Shaping a nanobody against a Uma2 family endonuclease

The target is a Uma2 family endonuclease from Chloroflexota, or possibly one domain of it. The site spans a helix, neighboring strands and loops, with hydrophobic side chains lying alongside several acidic ones.

Target sequence: MEVIMAVPELTIAKTKTASRWYPPPQGEWTYEDYLHLPDDGLRYEVIGGNLYMSPAPRPKHQKILLKLIAVLYDFVYGQELGEIYHAPIDVILPEQAAPVQPDLLYIPHANLEIVGETNIEGTPDLIVEVLSPGNATHDQITKFQAYAQSGVKEYWIVDGEAGVIDVFVLRGRAYAPLGRFTADEIVASEVLPALQVKVSDICAA

Starting nanobody: QLQLVESGGGLVQAGGSMRLSCAASRNTEYYFVGWHRQAPGKQRELVAKIFLKFYWYADSVKGRFTISRDNTKNTVYLQMNSLKVEDTAVYYCAATDISTFEEYWGQGTQVTVSS

Here is the predicted structure of the unmutated complex.
């Protein structure tokens, strides 16, 4: 769904000077507008001024994400490389998105200044997205390009149903495919080159 | 050099269905592949696009058109249902390399929807 036509009415502030917030048209969404959205269990993102909505993740998506978190947690913290975070979390990519909500992200120590008190403002080095059935309602092509234009060095697209992990690495301002990994293959990573992630360990039910 | 060949166009009655095919000379997995159309006297417009399992549709065709890809045949399809006279146009397949942004275009196939 590219357009939210029936945005729930938000509670009006009690001050005499407060005005009722109304959703802006697509193309005009800001982070301030995003902050007015209801806590309704849906995931919202604003990319290029456009609001995107996803349903809550299904158990299979959660299981795959949990396995990825476990492997990356062990590696990143065991090697003292930086920090990882997982959704829900607001990531503001200046001029590209405010916000995106990546399923999983990695920020090396040298880049930790982007981590704020309430959100991340700046570009993580690695973003991992786990596909869900609802992804078809997003303009993921725009999201793919936004990550590249923002300088996200490495982007993983994890397809649990197909048992595939696609890895893209930044070359200039565009992504190039590093590889497509399946079955008992080890995922290649430029950002985390010693990481050992077997696709079947992540994607097998 | 990626080559694209459209097929499947022709004449169809309003309310009917038609499937367009875009056969590529090689795998288009790492391309943004889209269908564009140009009606007489109008500018070319993007109708649908696909990348991996992601897709997008223009509002004028949403719910009626479906884009899909068969990687074993290097072919992208546009299934067009509930066709309207306003859908009459030359339909072009275009592919954009995700890394270089180089664009490749087919020669187009005519779709004519009669009332």
């Amino acid at each position: 769904m590219e357009v939210i036509m029936a945005v729930p009415e938000l509670t009006i502030a009690k001050t005499k000077t407060a005005s009722r917030w109304y959703p802006p048209p697509q193309g005009e969404w800001t982070y301030e507008d995003y902050l007015h959205l209801p806590d309704d269990g849906l995931r919202y993102e604003v990319i290029g001024g456009n609001l995107y909505m996803s349903p809550a993740p299904r158990p299979k998506h959660q299981k795959i994400l949990l396995k990825l978190i476990a492997v990356l947690y062990d590696f990143v913290y065991g090697q003292e490389l930086g920090e990882i975070y997982h959704a829900p979390i607001d990531v503001i990519l200046p001029e590209q998105a405010a916000p995106v909500q990546p399923d999983l992200l990695y920020i090396p120590h040298a880049n930790l200044e982007i981590v704020g008190e309430t959100n991340i403002e700046g570009t993580p080095d690695l973003i991992v997205e786990v596909l869900s059935p609802g992804n078809a309602t997003h303009d993921q092509i725009t999201k793919f390009q936004a990550y590249a234009q923002s300088g996200v060095k490495e982007y993983w697209i994890v397809d649990g149903e197909a048992g595939v992990i696609d890895v893209f690495v930044l070359r200039g301002r565009a992504y190039a495919p590093l590889g497509r990994f399946t079955a008992d293959e080890i995922v290649a990573s430029e950002v985390l080159p010693a990481l050992q992630v077997k696709v079947s360990d992540i994607c097998a039910a | 050099q990626l080559q694209l060949v459209e097929s499947g166009g022709g004449l169809v009655q309003a309310g009917g269905s038609m499937r367009l095919s875009c056969a590529a000379s090689r795998n288009t997995e790492y391309y943004f592949v889209g269908w564009h159309r140009q009606a007489p006297g109008k500018q070319r417009e993007l109708v649908a696009k696909i990348f991996l399992k992601f897709y997008w549709y223009a509002d004028s065709v949403k719910g009626r058109f479906t884009i899909s890809r068969d990687n074993t045949k290097n072919t992208v399809y546009l299934q067009m249902n509930s066709l309207k006279v306003e859908d009459t146009a030359v339909y072009y397949c275009a592919a954009t390399d995700i890394s270089t942004f180089e664009e490749y275009w087919g020669q187009g196939t005519q779709v004519t929807v009669s009332s």

Numbering is sequential along each chain and follows no antibody scheme. All structures and binding outcomes here are computed, not measured.

In the starting model, the nanobody's three binding loops, CDR1, CDR2 and CDR3, gather around the target's I141, F144 and F168. Each step makes one or more replacements in the running best nanobody and is compared with it.

Does the E29→A variant hold on to the target more tightly? Prediction: seemingly yes. The CDR1 glutamate forms a salt bridge with target R180, while alanine makes no lasting contact. The contacts don't explain the gain, though a salt bridge may not repay the cost of taking water away from its charges. E29→A joins the running best.

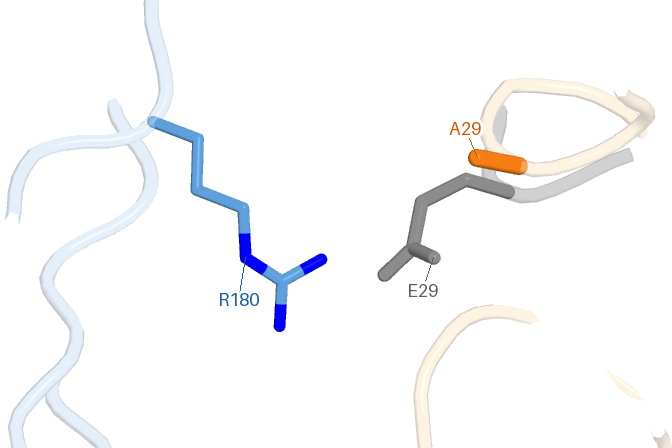
E29→A beside target R180, with the old side chain gray, the new one orange and the target blue. Each close-up shows one of several predicted models, with close polar atoms joined by dashes; the text counts only contacts that most of the models share.

Consider K49→S. Does it raise, lower or preserve binding? Prediction: it lowers it sharply. This CDR2 lysine rests against target I141, and with serine the nanobody cannot be placed reliably. The lysine's long hydrocarbon stem may supply packing that serine is too short to match.

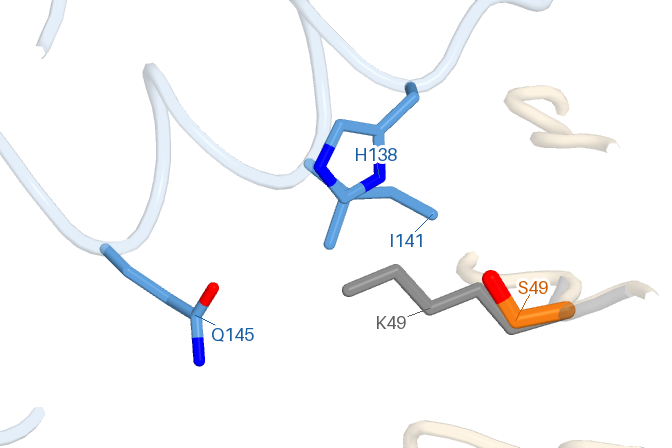
K49→S overlaid on the earlier design's pose, near target H138, I141 and Q145.

What happens to binding if we go with I98→Y? Prediction: it gets much weaker. The CDR3 isoleucine sits against target F144 and F168, whereas tyrosine yields no convincing complex. A larger ring with a polar tip may fit poorly against these two phenylalanines.

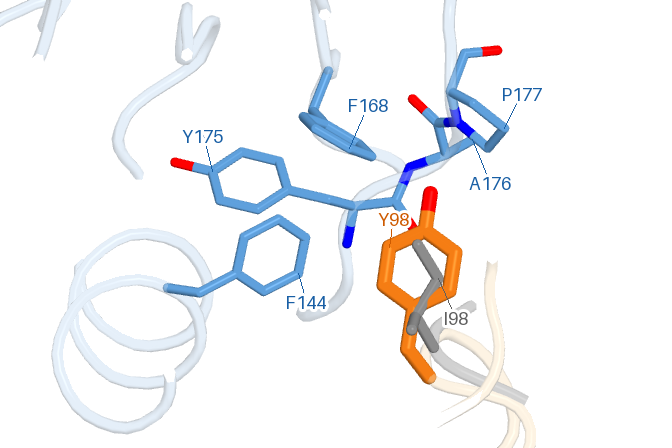
I98→Y with target F144, F168 and Y175.

Does Y30→F tighten the hold? Prediction: seemingly not; the grip loosens greatly. Y30 in CDR1 lies against target F168 and P177, and removing just its hydroxyl leaves the binding position uncertain. Y30 hydrogen-bonds to target D166 in the starting model but not in the running best, so losing that bond is only a tentative explanation.

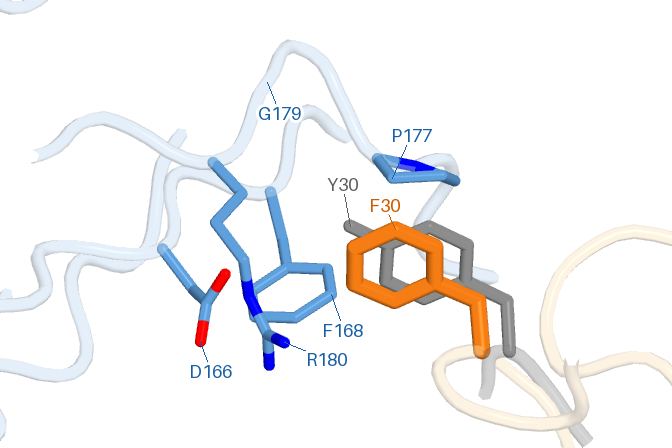
Y30→F near target D166, F168 and P177.

Take L52→G. Does binding rise, fall or hold? Prediction: it falls steeply. The CDR2 leucine covers part of target F168, and the glycine variant has no dependable placement. Removing the side chain probably costs hydrophobic contact and may also loosen the loop.

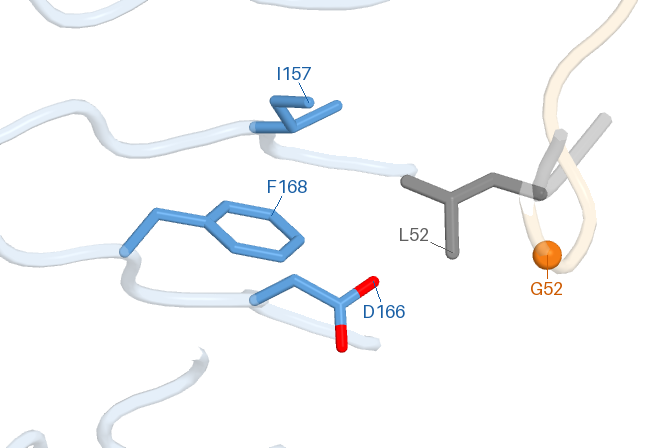
L52→G beside target I157, D166 and F168.

What does F32→I do to binding? Prediction: it becomes far weaker. F32 in CDR1 spans I141, F144 and Q145 on the target helix, while isoleucine gives no trustworthy arrangement. Both are hydrophobic, which suggests that the ring's shape or reach matters.

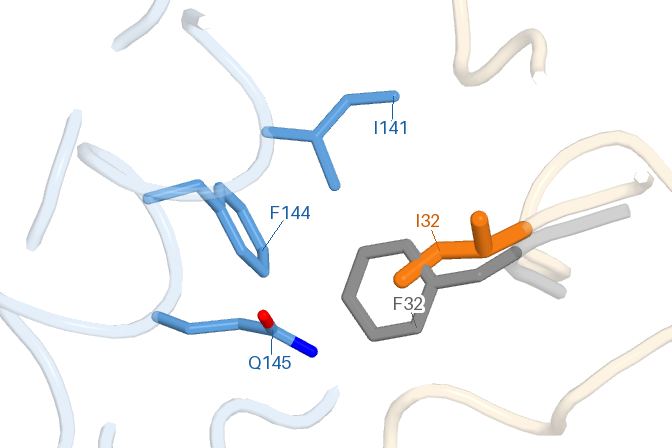
F32→I facing target I141, F144 and Q145.

Does Y55→T/F101→L grip more firmly? Prediction: seemingly not; its hold loosens. Y55 in CDR2 grazes target T137 and H138, and threonine keeps no regular contact. In CDR3, leucine meets target A174 just as phenylalanine does. The binder's K49 gains a salt bridge to target D139, which binder W56 now touches too, so the contacts offer no clear reason for the decline. Neither replacement is kept at this step.

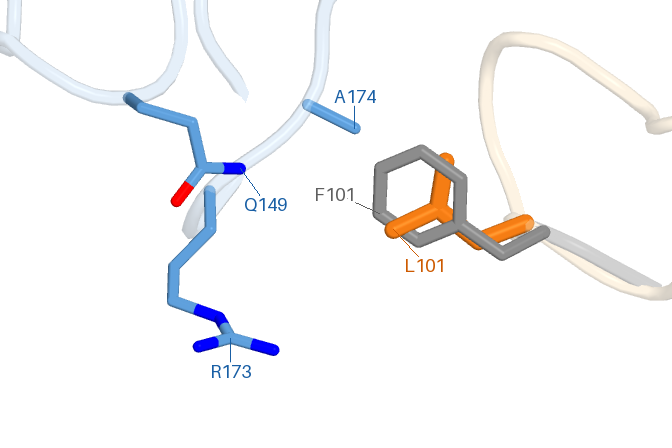
F101→L near target Q149, R173 and A174.

Consider Y55→T/W56→E. Does it raise, lower or preserve binding? Prediction: it raises it. Position 55 skims target T137 and H138 before and after. Its CDR2 neighbor changes more: tryptophan leans on target H138, whereas glutamate lies against target I141 and hydrogen-bonds to the backbone of I141 and T142 and to the T142 side chain. A carboxylate suits exposed backbone NH groups near the start of a helix, a plausible reason for the gain, although neither replacement is tested alone. Both join E29→A in the running best.

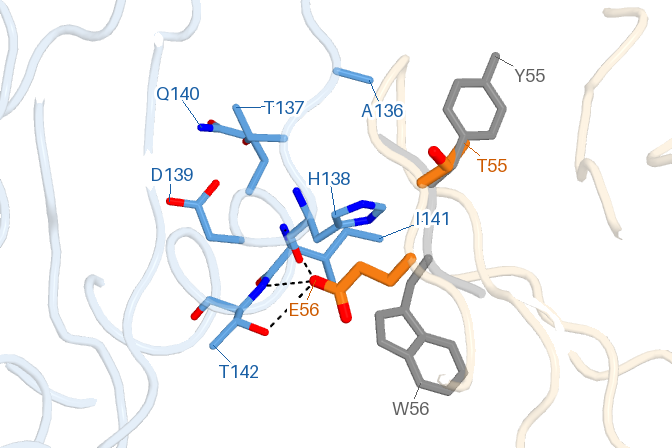
Y55→T/W56→E with target T137, H138, I141 and T142.

What happens if we choose F32→Y? Prediction: binding weakens greatly. Phenylalanine's contacts with target I141, F144 and Q145 give way to an uncertain complex. A ring alone is apparently not enough, and the added hydroxyl may crowd the helix or be buried without a partner.

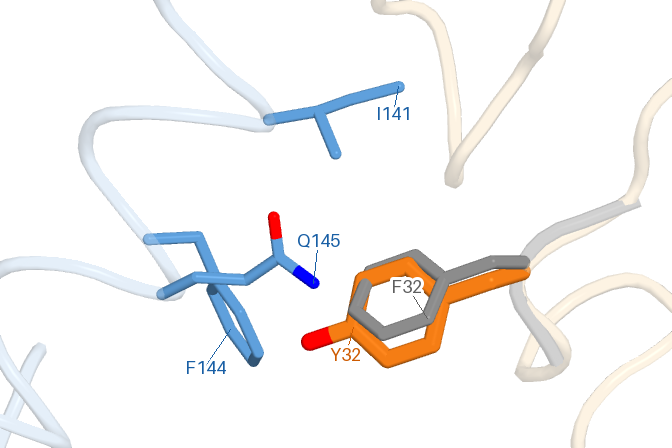
F32→Y overlaid on the earlier design's pose, beside target I141, F144 and Q145.

Does T55→V/S99→I hold on more tightly? Prediction: seemingly not; its grip is far looser. T55 only brushes target T137 and H138, while S99 in CDR3 hydrogen-bonds to the backbone of target Y175. The variant cannot be positioned with confidence. Losing the serine's bond is a reasonable suspect, but the two effects are not separated.

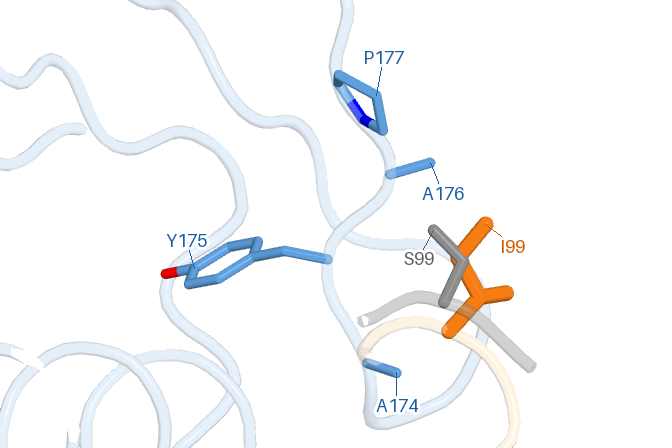
S99→I beside target A174, Y175, A176 and P177.

Take F32→V. Is binding raised, lowered or preserved? Prediction: it is lowered substantially. Valine still reaches target I141 but loses F144 and Q145. Elsewhere, binder E56 loses its packing with target I141 and its bond to the T142 backbone, although binder Y30 regains its bond to target D166. Together with the isoleucine and tyrosine results, this suggests a need for a broad, wholly nonpolar ring.

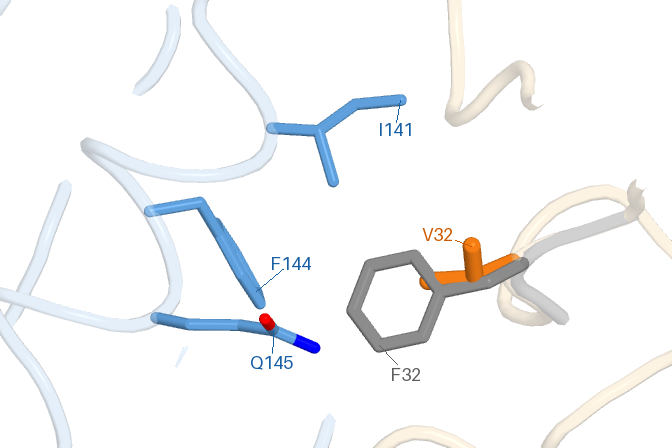
F32→V with target I141, F144 and Q145.

What happens to binding with F54→L? Prediction: it improves. The CDR2 phenylalanine touches target L131, Q140, I141 and I157, and leucine keeps only Q140. However, binder L52 now reaches target D166, and binder K53 reaches target L131. The smaller side chain may let its neighbors settle closer. F54→L is carried forward.

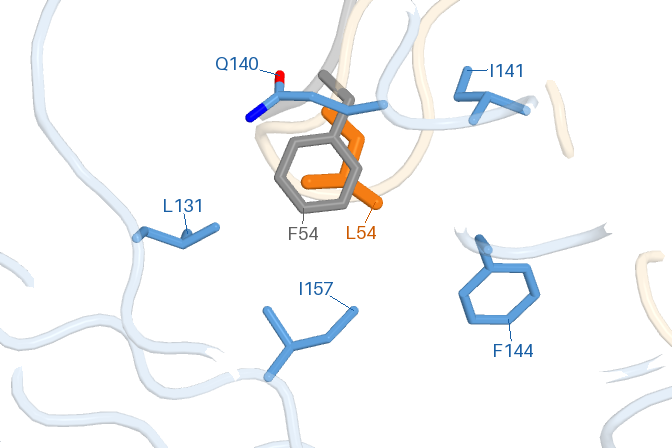
F54→L among target L131, Q140, I141 and I157.

Does F51→V/T55→Y strengthen the grip? Prediction: seemingly not; it slackens severely. F51 in CDR2 contacts target I141, F144 and F168, while T55 now lightly skirts target residues 138 to 141. No reliable complex emerges for the pair. Valine could leave a hollow at the hydrophobic center, though the bulkier tyrosine may contribute.

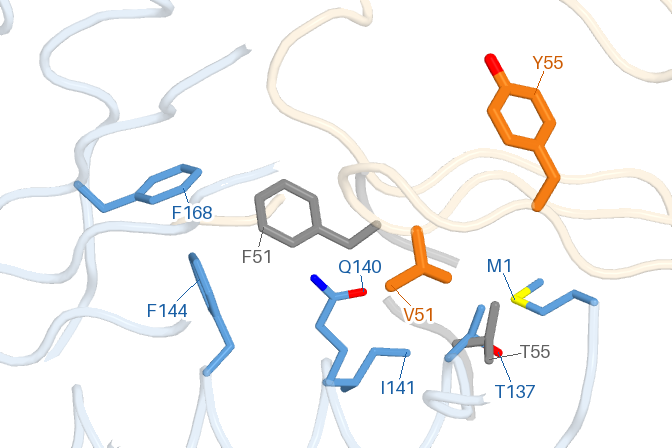
F51→V/T55→Y near target Q140, I141, F144 and F168.

Consider K53→Y. Does binding rise, fall or hold? Prediction: it falls a long way. Tyrosine keeps this CDR2 lysine's packing with target L131 and D159 but cannot form its salt bridge to D159. Binder E56 also loses its bond to the target T142 backbone. The positive charge appears to matter beyond simply filling the space.

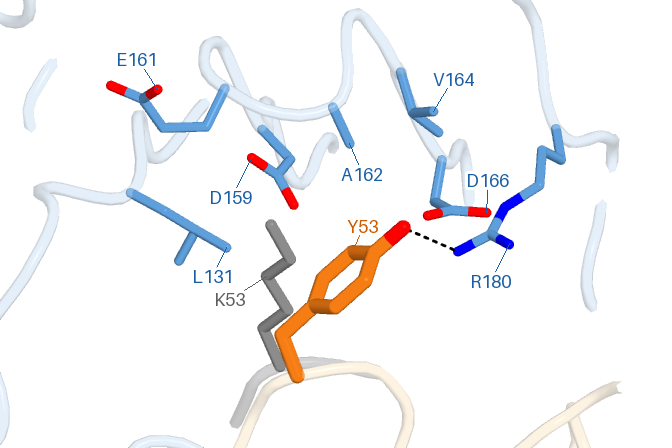
K53→Y beside target L131, D159 and E161.

What if we go with Y30→F/L52→Y? Prediction: binding gets much weaker. In the running best, Y30 meets target F168 and P177, and L52 meets target D166 and F168. The variant's placement is unresolved. Y30→F fares badly alone in an earlier step, so this says little about tyrosine at 52.

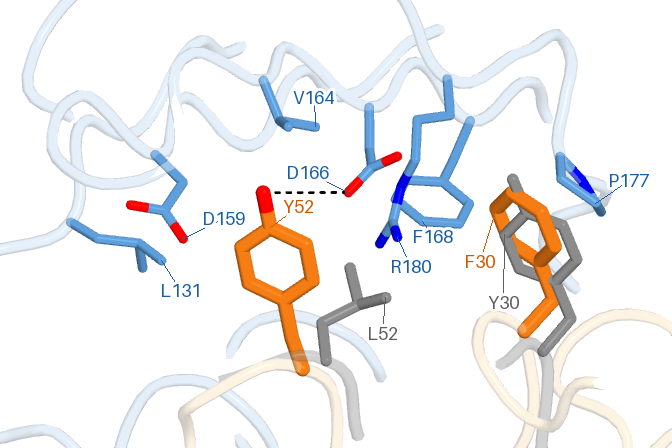
Y30→F/L52→Y with target D166, F168 and P177.

Does K53→P/L54→Q cling more tightly? Prediction: seemingly not; its hold is far weaker. K53 pairs with target D159 and touches target L131, L54 rests on target Q140, and replacing both leaves no credible binding position. Proline removes the charge and constrains the backbone, while glutamine adds polarity. Any of these could be responsible.

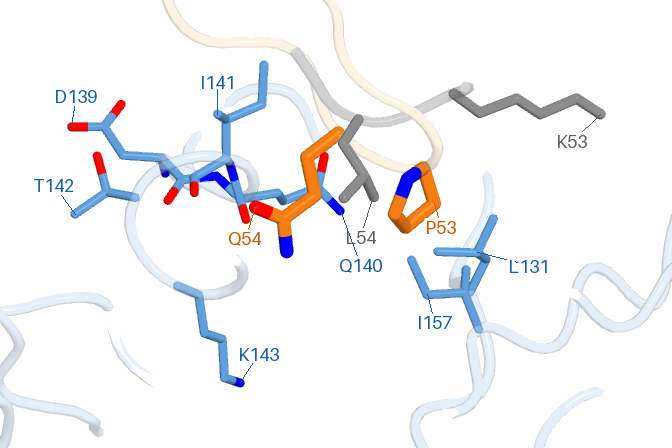
K53→P/L54→Q overlaid on the earlier design's pose, near target L131, Q140 and I157.

Take K49→F/T55→Y. Does it raise, lower or preserve binding? Prediction: it lowers it greatly. K49 lies against target I141, with T55 just touching the same stretch, and the variant has no well-defined fit. Two added rings may crowd this edge of the helix, but neither can be blamed individually.

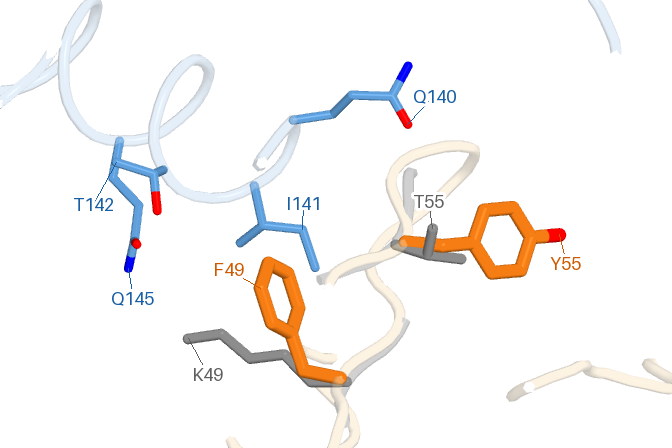
K49→F/T55→Y overlaid on the earlier design's pose, beside target Q140, I141, T142 and Q145.

What happens to binding with K53→R? Prediction: it gets weaker. Arginine keeps the salt bridge to target D159 but loses lysine's packing against target L131 and D159, even as binder L54 picks up contact with L131. The drop is milder than with tyrosine, suggesting that charge helps and lysine's shape fits better.

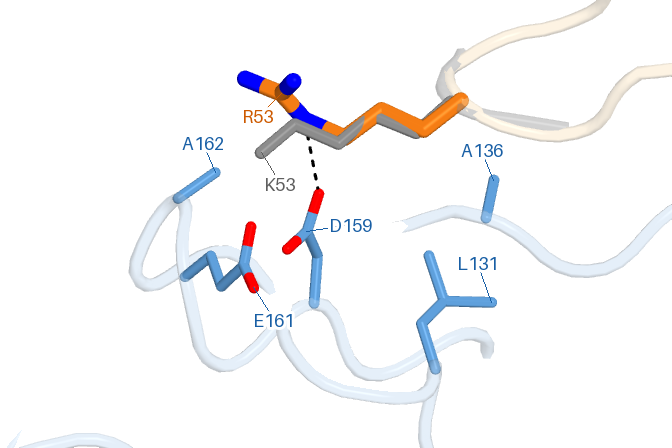
K53→R near target L131, D159 and E161.

The best design overall is E29→A/F54→L/Y55→T/W56→E. It is predicted to bind far better than the start, with moderate confidence in its modelled interface.

Final nanobody: QLQLVESGGGLVQAGGSMRLSCAASRNTAYYFVGWHRQAPGKQRELVAKIFLKLTEYADSVKGRFTISRDNTKNTVYLQMNSLKVEDTAVYYCAATDISTFEEYWGQGTQVTVSS

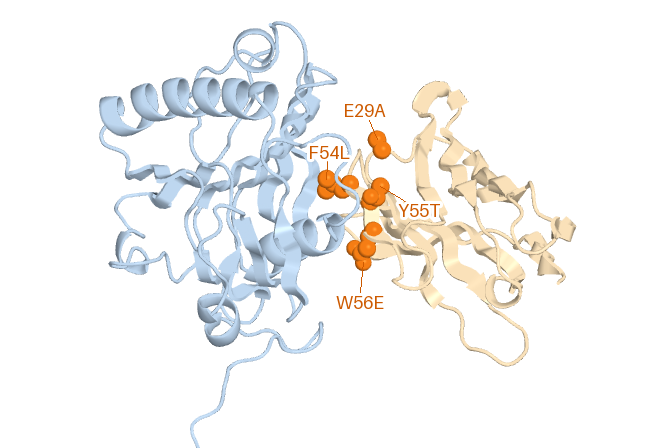
The final complex, with the target pale blue, the nanobody pale orange and side chains that differ from the start as orange spheres.

The predictions favor a closely fitted hydrophobic center: binder F32 and F51 against target I141 and F144, and binder Y30, F51, L52 and I98 around target F168. At the rim, they favor a lysine at 49 alongside target I141, a lysine at 53 paired with target D159, and leucine over phenylalanine at 54. Paired replacements lend more tentative support to serine at 99 for the target Y175 backbone, and to threonine at 55 with glutamate at 56, which bonds to target T142 despite the nearby negative charge of target D139.

They argue against shrinking or enlarging the central side chains, removing the hydroxyl at 30, adding one at 32, or giving up the charge at 53. Extra contacts are not a goal in themselves: at 29, the predictions prefer a plain alanine to a salt bridge with target R180.